# Shaping a minibinder for a manganese transport regulator

A histidine on a loop, able both to pack against rings and to form hydrogen bonds, marks this site on the manganese transport regulator from Coriobacteriia. Nearby, a target helix presents lysines, an alanine and a serine.

Target sequence: MKQPVHESAEDYLKAVLALEREHGYVRAVDVAGRLGVSKASVSKALSKLERQKLVHVVAHDVRLTAEGRAVAERVSERHAFFRALLRAAGVEAVVADEEACRLEHCLCEDSFRKLVTALDARG

The starting binder has 63 residues in two helices: SEIIRELRRLIREAYRVFRRADAVYRYYVRQGRPDSEIDAAFDRSFAKYEAWQALRRLLRAAQ

This is the structural model for those sequences.
């Protein structure tokens, strides 16, 4: 079941960053649509993220704070890294996307950096 | 012009209407109301927000 992954703070921040890059602005309704979640779910998630100072929500407009952007960029980097590894290993594109989404949350930053360094040292 | 003054009046009224609906929506989220109530309050707030923004776009086009 993928619902908890889509509702995690990191998934929301990644979705906000993606919409910002695609449109230049982000509305809460677009985040709900992107993640396939209810308006109630996005409302609760954005309220929590705002209390954590990861987003600013003004009316129905959503913007990343500097800290929120850093989190979103880190998660996006991990997604791209794991997807590329899985694709190079021959994993089909749809499956690679799904598995990268699961893997992007599994490591703390220190562990991820050590993994990247270890793989680069083999190259 | 008279059109610009009337648009500004309508924008102020639309903002007040939006603010009232949005206050209910935010209260429902804060209180943990049932999801169906939050969805409905979101929709009412968003509809009023869009109406307010549409009037603002009309004002910009008229200037």
């Amino acid at each position: 079941m993928k619902q908890p992954v889509h509702e995690s703070a990191e998934d929301y921040l990644k979705a906000v960053l993606a919409l910002e890059r695609e449109h230049g602005y982000v509305r809460a309704v677009d985040v709900a649509g992107r993640l396939g979640v209810s308006k109630a779910s996005v409302s609760k998630a954005l309220s929590k993220l705002e209390r954590q100072k990861l987003v600013h929500v003004v009316a129905h407009d959503v913007r990343l704070t500097a800290e929120g952007r850093a989190v979103a960029e880190r998660v996006s980097e991990r997604h791209a890294f794991f997807r590329a590894l899985l694709r190079a290993a021959g994993v089909e594109a749809v499956v690679a996307d799904e598995e990268a989404c699961r893997l992007e949350h599994c490591l703390c930053e220190d562990s991820f950096r050590k993994l990247v360094t270890a793989l680069d040292a083999r190259g | 012009s008279e059109i610009i003054r009337e648009l500004r009046r309508l924008i102020r009224e639309a903002y007040r209407v939006f603010r009232r609906a949005d206050a209910v929506y935010r209260y429902y989220v804060r209180q943990g109301r049932p999801d169906s109530e939050i969805d409905a309050a979101f929709d009412r707030s968003f509809a009023k927000y869009e109406a307010w923004q549409a009037l603002r776009r009309l004002l910009r086009a008229a200037q």

All structures and outcomes here are computed predictions, not measurements. Each variant is made from the best design so far, called the baseline. Residues belong to the binder unless identified as the target's.

## 1. I38F, D39L and D43E

On helix 2, I38 rests against target A40, D39 hydrogen-bonds to that alanine's backbone, and D43 forms a salt bridge with target K39. The prediction is that these swaps render the binder far less potent at binding than the baseline. No reliable pose emerges. Leucine cannot keep the hydrogen bond and phenylalanine may crowd the site, but their effects cannot be separated.

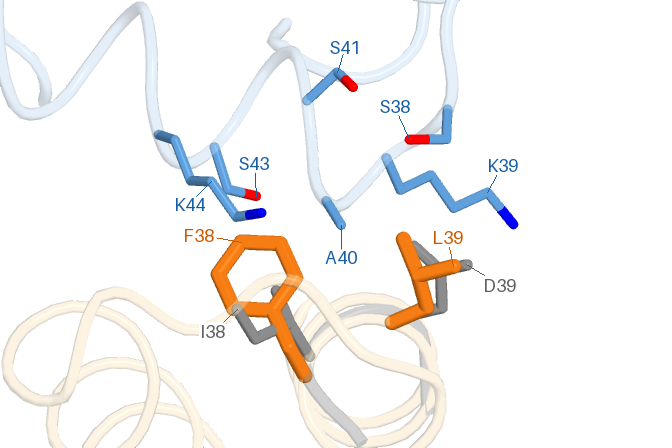
D39L and I38F on the baseline pose near target K39 and A40, with old side chains gray, new ones orange and target residues blue. Each close-up shows one of several predicted models, with close polar atoms joined by dashes; the text follows the consensus of the predictions, so the two can differ.

## 2. F42Q and F46Y

F42, on helix 2, nestles among target A28, V29, K39 and H60, while F46 meets target V29 and H60. The call for this pair is that predicted binding is sharply down. The binder's placement becomes uncertain, possibly because polar glutamine poorly replaces a ring in a largely nonpolar pocket.

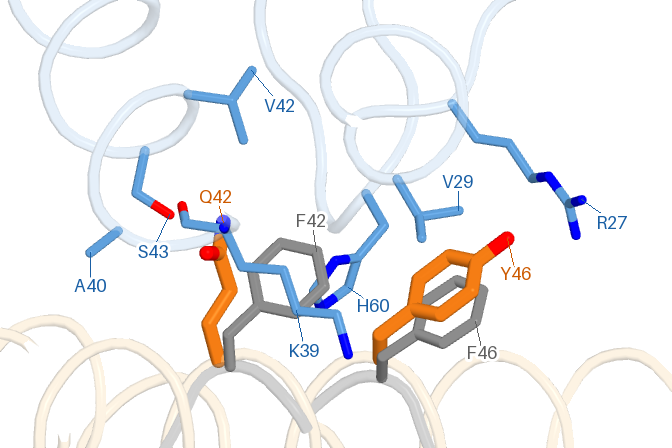
F42Q and F46Y on the baseline pose, near target R27, V29 and H60.

## 3. D22V, D43G and S45E

D22 on helix 1 grazes target H60, S45 on helix 2 hydrogen-bonds to it, and D43 pairs with target K39. With these swaps, the modelled complex seems much more loosely bound and has no dependable geometry. Glycine gives up the salt bridge and may weaken the helix, while glutamate may be too long for serine's place.

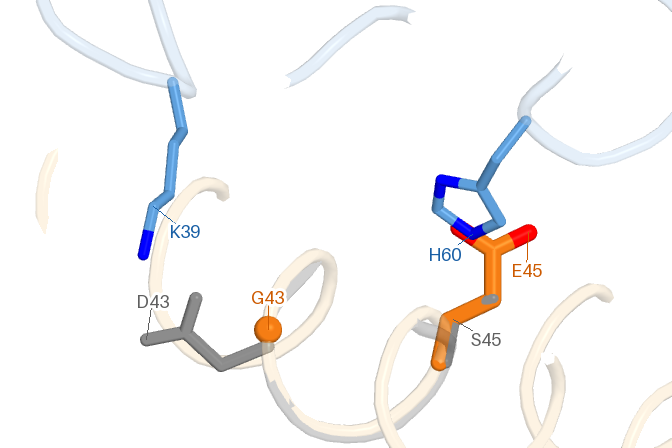
S45E and D43G on the baseline pose, near target K39 and H60.

## 4. D22T and F42W

D22 lies at the edge of target H60, and F42 fills the pocket beside that histidine. This variant is classified as affinity-reducing in the prediction. Its contacts are uncertain, though tryptophan may be too bulky for the pocket.

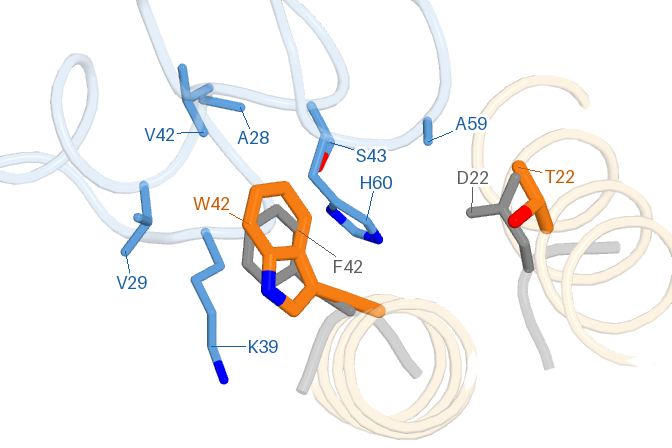
F42W and D22T near target A28, V29, K39 and H60.

## 5. V29W and Y49H

V29 on helix 1 touches target S43. Y49 on helix 2 lies against target A59 and H60 and hydrogen-bonds to target D61. When introduced together, these swaps are predicted to impair binding severely, leaving no trustworthy pose. Crowding by tryptophan or the shorter reach of histidine could be responsible.

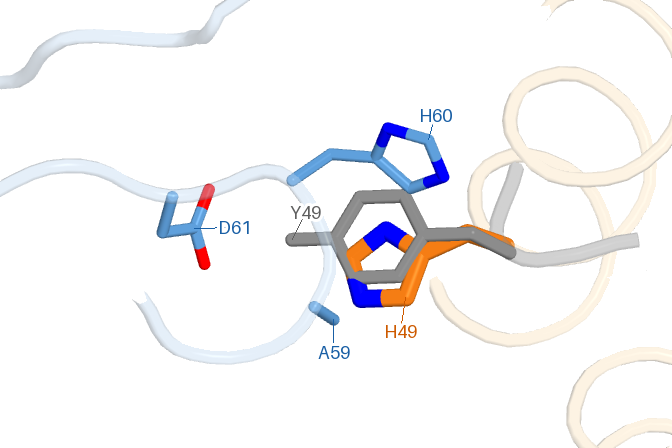
Y49H beside target A59, H60 and D61.

## 6. D35Y, D39Q and Y49K

D35 on helix 2 touches target A40 and pairs with target K44. D39 bonds to the backbone of target A40, and Y49 to target D61. As a result of these swaps, much predicted affinity is lost, and no clear arrangement remains. Removing two acids and adding a lysine plausibly suits the target's nearby positive charges poorly.

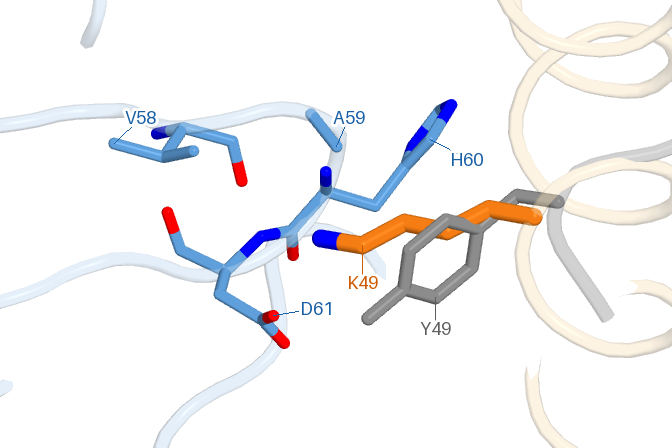
Y49K on the baseline pose, near target A59, H60 and D61.

## 7. F42M and D43Y

F42 and D43 both lean on target K39, and D43 also complements its charge. These swaps are expected to render the binder far less potent at binding. The complex is poorly defined, perhaps because flexible methionine lacks the ring's flat surface and tyrosine cannot form the salt bridge.

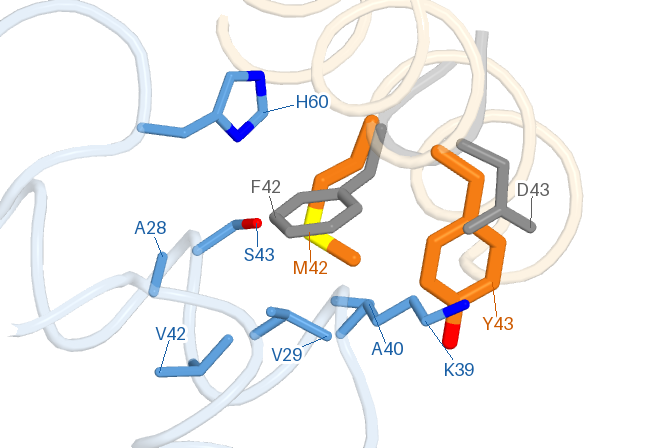
F42M and D43Y on the baseline pose, near target V29, K39 and H60.

## 8. D35W and F42I

D35 pairs with target K44, while F42 sits between target K39 and H60. Here the computed call is that binding is far down, with no contacts that can be trusted. The ion pair is sacrificed, and branched isoleucine may fit the pocket poorly.

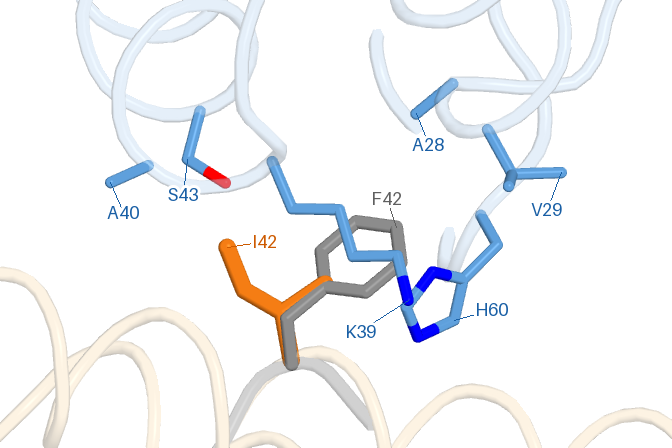
F42I on the baseline pose, near target A28, V29, K39 and H60.

## 9. V29H and D39W

V29 meets target S43, and D39 bonds to the backbone of target A40. With rings at both positions, the predicted complex seems far more loosely bound. It has no settled pose, suggesting that there may be little room for bulk against this target helix.

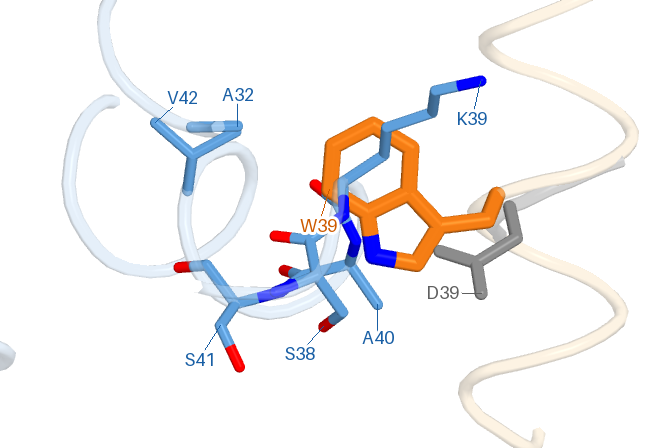
D39W on the baseline pose, near target S38, K39 and A40.

## 10. V17E and Y49H

V17 on helix 1 makes no lasting target contact, whereas Y49 engages target A59, H60 and D61. The predicted classification is affinity-enhancing, and both swaps enter the baseline.

H49 still rests on target A59 and H60 but lacks the bond to target D61. E17 stays off the interface, and binder E50 loses its salt bridge to target R27. These contacts do not explain the gain. Since variant 5 also carries Y49H, V29W now looks the likelier cause of that loss.

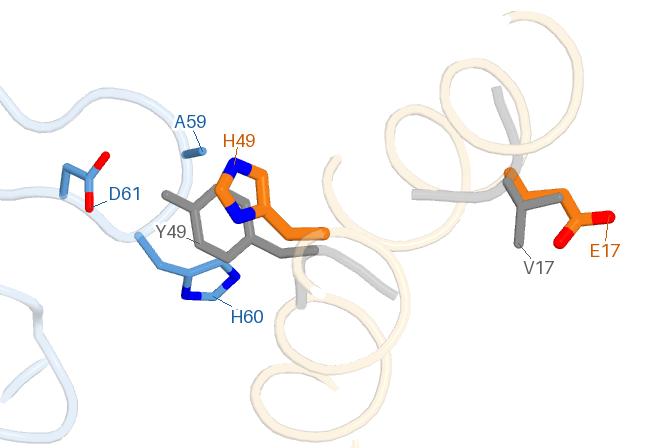
Y49H and V17E, shown with target A59, H60 and D61.

## 11. F18L and H49Y

F18 on helix 1 lies against target A59, and H49 against target A59 and H60. Introduced into the baseline, these swaps improve predicted binding, and both are carried forward.

L18 only brushes target A59. The restored Y49 contacts target R27, H60 and D61 and regains its hydrogen bond to the last. On helix 1, R26 shifts its hydrogen bond from the backbone of target A59 to that of target V57, and gains a salt bridge with target E50. The smaller leucine may let the binder settle differently, though neither swap is tested alone.

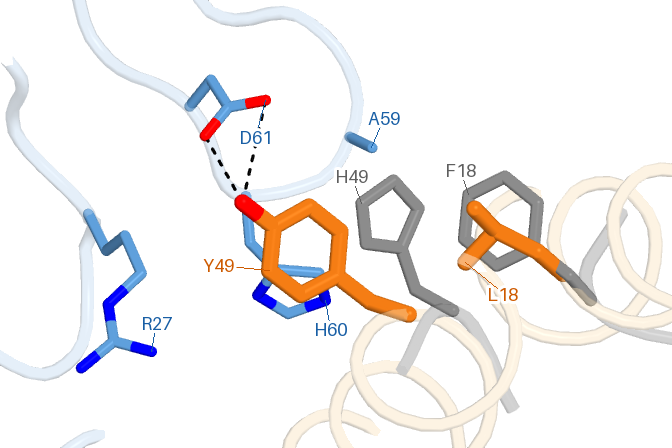
H49Y and F18L near target R27, A59, H60 and D61.

## 12. D43W and Y49N

D43 pairs with target K39, and Y49 spans target R27, H60 and D61. As a result of these swaps, a great deal of computed affinity is lost. W43 touches target K39 without a salt bridge, and N49 reaches only target H60. A new contact between V29 and target K44 apparently cannot offset the missing charge pairing and tyrosine contacts.

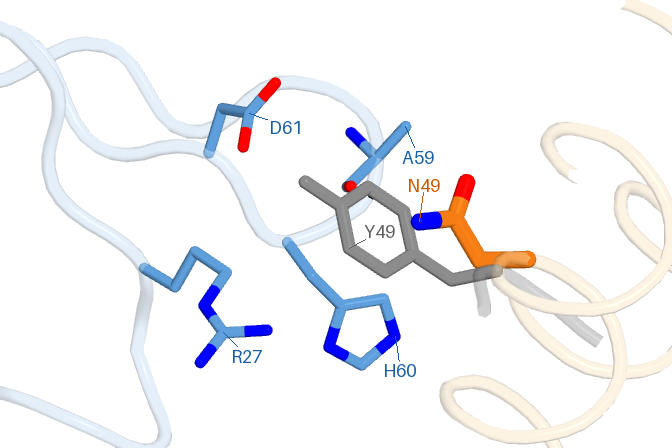
Y49N near target R27, H60 and D61.

## 13. D35L and E50D

D35 contacts target A40 and K44, while binder E50, farther along helix 2, now has no consistent partner. In the prediction, these swaps render the binder much less potent at binding, and its position is unresolved. Losing the salt bridge to target K44 is the simplest explanation, although aspartate at position 50 may also weaken the helix.

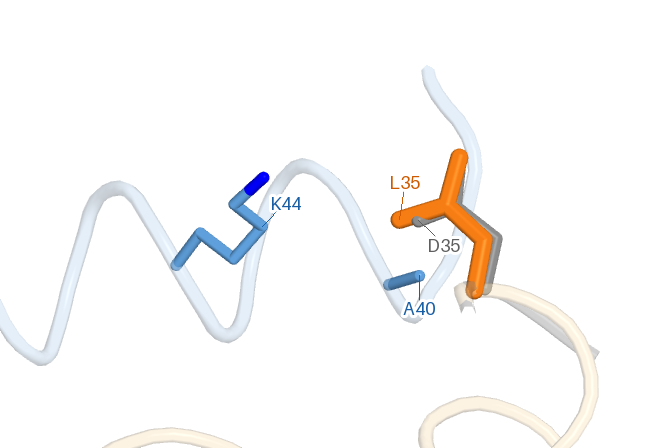
D35L beside target A40 and K44.

## 14. Y25L, D39A and F46Y

Y25 on helix 1 touches and hydrogen-bonds to target S43, D39 bonds to the backbone of target A40, and F46 covers target V29 and H60. The call is that predicted binding is up, and all three swaps join the baseline.

Y46 keeps the ring's packing and an existing backbone hydrogen bond with target H60, and adds a hydrogen bond to target R27. L25 and A39 give up their predecessors' bonds and merely skim the target, while V29 gains packing against target K44, and S45 against target H60. The new hydroxyl and the helix-favoring alanine may both help. In hindsight, F42Q is the likelier problem in variant 2.

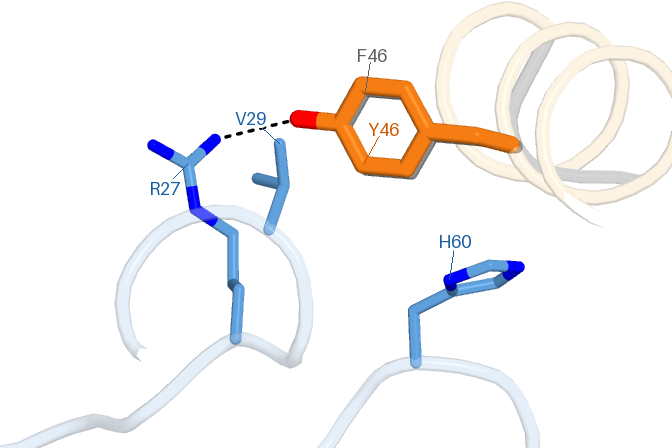
F46Y beside target R27, V29 and H60.

## 15. L25P, R26K and D43P

L25 grazes target S43, R26 engages target E50 and the backbone of target V57, and D43 pairs with target K39. With these swaps, the modelled complex seems far more loosely bound, and no credible pose is found. Proline probably disrupts both helices, obscuring any effect of the lysine.

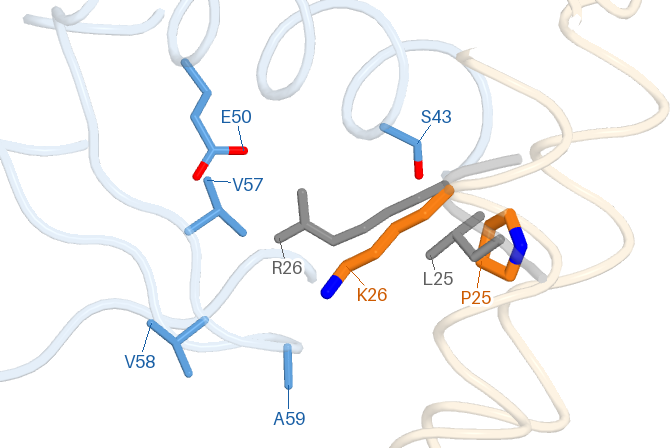
R26K and L25P on the baseline pose, near target S43, E50 and V57.

## 16. D35Q, I38M and F42Y

D35 and I38 both touch target A40 and K44, and F42 occupies its pocket by target A28 and V29. The variant is classed as strongly affinity-reducing by computation, with uncertain contacts. Glutamine lacks the charge for a salt bridge, and the pocket may not accommodate a hydroxyl.

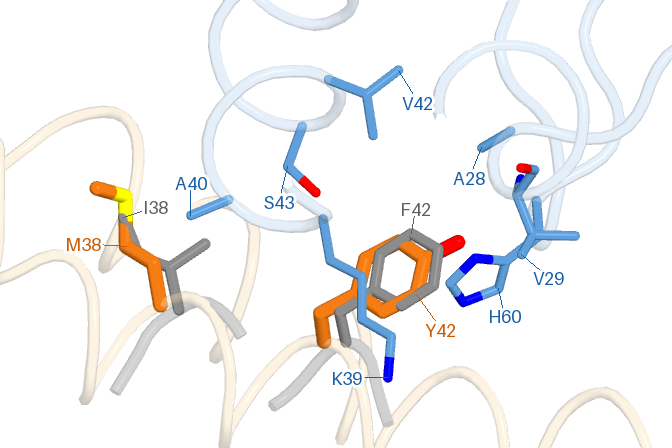
F42Y and I38M near target A28, V29, A40 and H60.

## 17. L18Q, Q31R and A62L

L18 rests on target A59 in the current baseline. Neither Q31 on helix 1 nor A62 on helix 2 has a regular target partner. Once introduced, these swaps impair predicted binding. Q18 scarcely reaches target A59, and R31 and L62 remain off the interface. Weaker nonpolar packing at position 18 is a plausible cause, though indirect effects are possible.

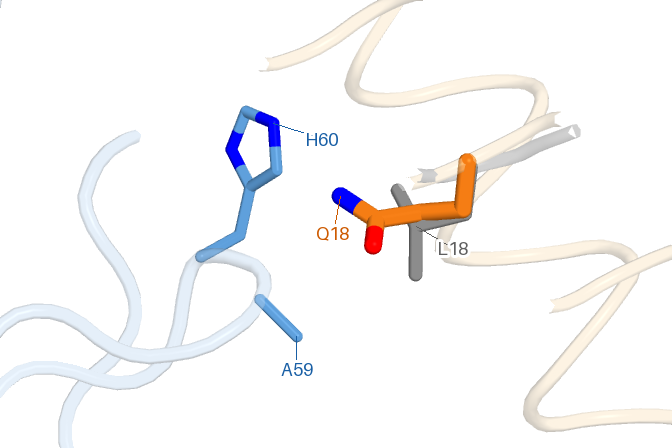
L18Q beside target A59 and H60.

## 18. S36A and A39D

On helix 2, S36 has no persistent target contact, and A39 lightly touches target K39 and A40. As a result of these swaps, predicted affinity is neither appreciably gained nor lost, so the baseline stands. A36 stays clear of the target, and D39 recovers its bond to the backbone of target A40. That bond therefore seems to bring little net benefit.

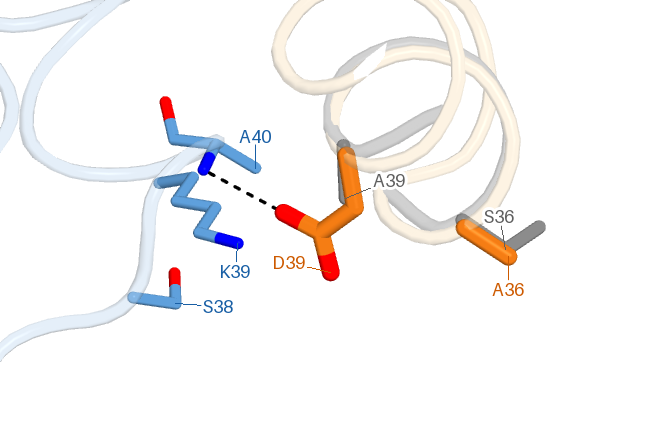
A39D and S36A near target S38, K39 and A40.

## What the target favors

The best design is variant 14: SEIIRELRRLIREAYRELRRADAVLRYYVRQGRPDSEIAAAFDRSYAKYEAWQALRRLLRAAQ

It carries V17E, F18L, Y25L, D39A and F46Y, has a confidently modelled interface, and is predicted to bind far better than the starting design.

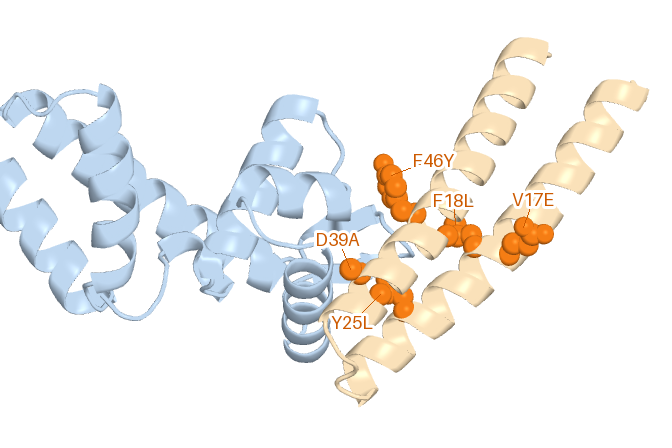
The final complex, with the target pale blue, the binder pale orange and side chains that differ from the start as orange spheres.

The predictions favor an aromatic stripe along helix 2, gathered around target H60. Phenylalanine at 42 fills the pocket, tyrosine at 46 reaches target R27, and tyrosine at 49 bonds to target D61, although histidine is tolerated there. The small S45 bonds to the target histidine itself.

Complementary charges flank this stripe: D35 for target K44, D43 for target K39, and R26 for target E50. Modest nonpolar side chains at 18, 29 and 38 complete the packing. Position 25 accepts leucine, and position 39 either alanine or aspartate.

Because every variant combines swaps, these preferences are inferences. Within that limit, the predictions argue against replacing F42, removing the acids at 35 or 43, placing bulky rings at 29 or 39, and putting proline in the helices.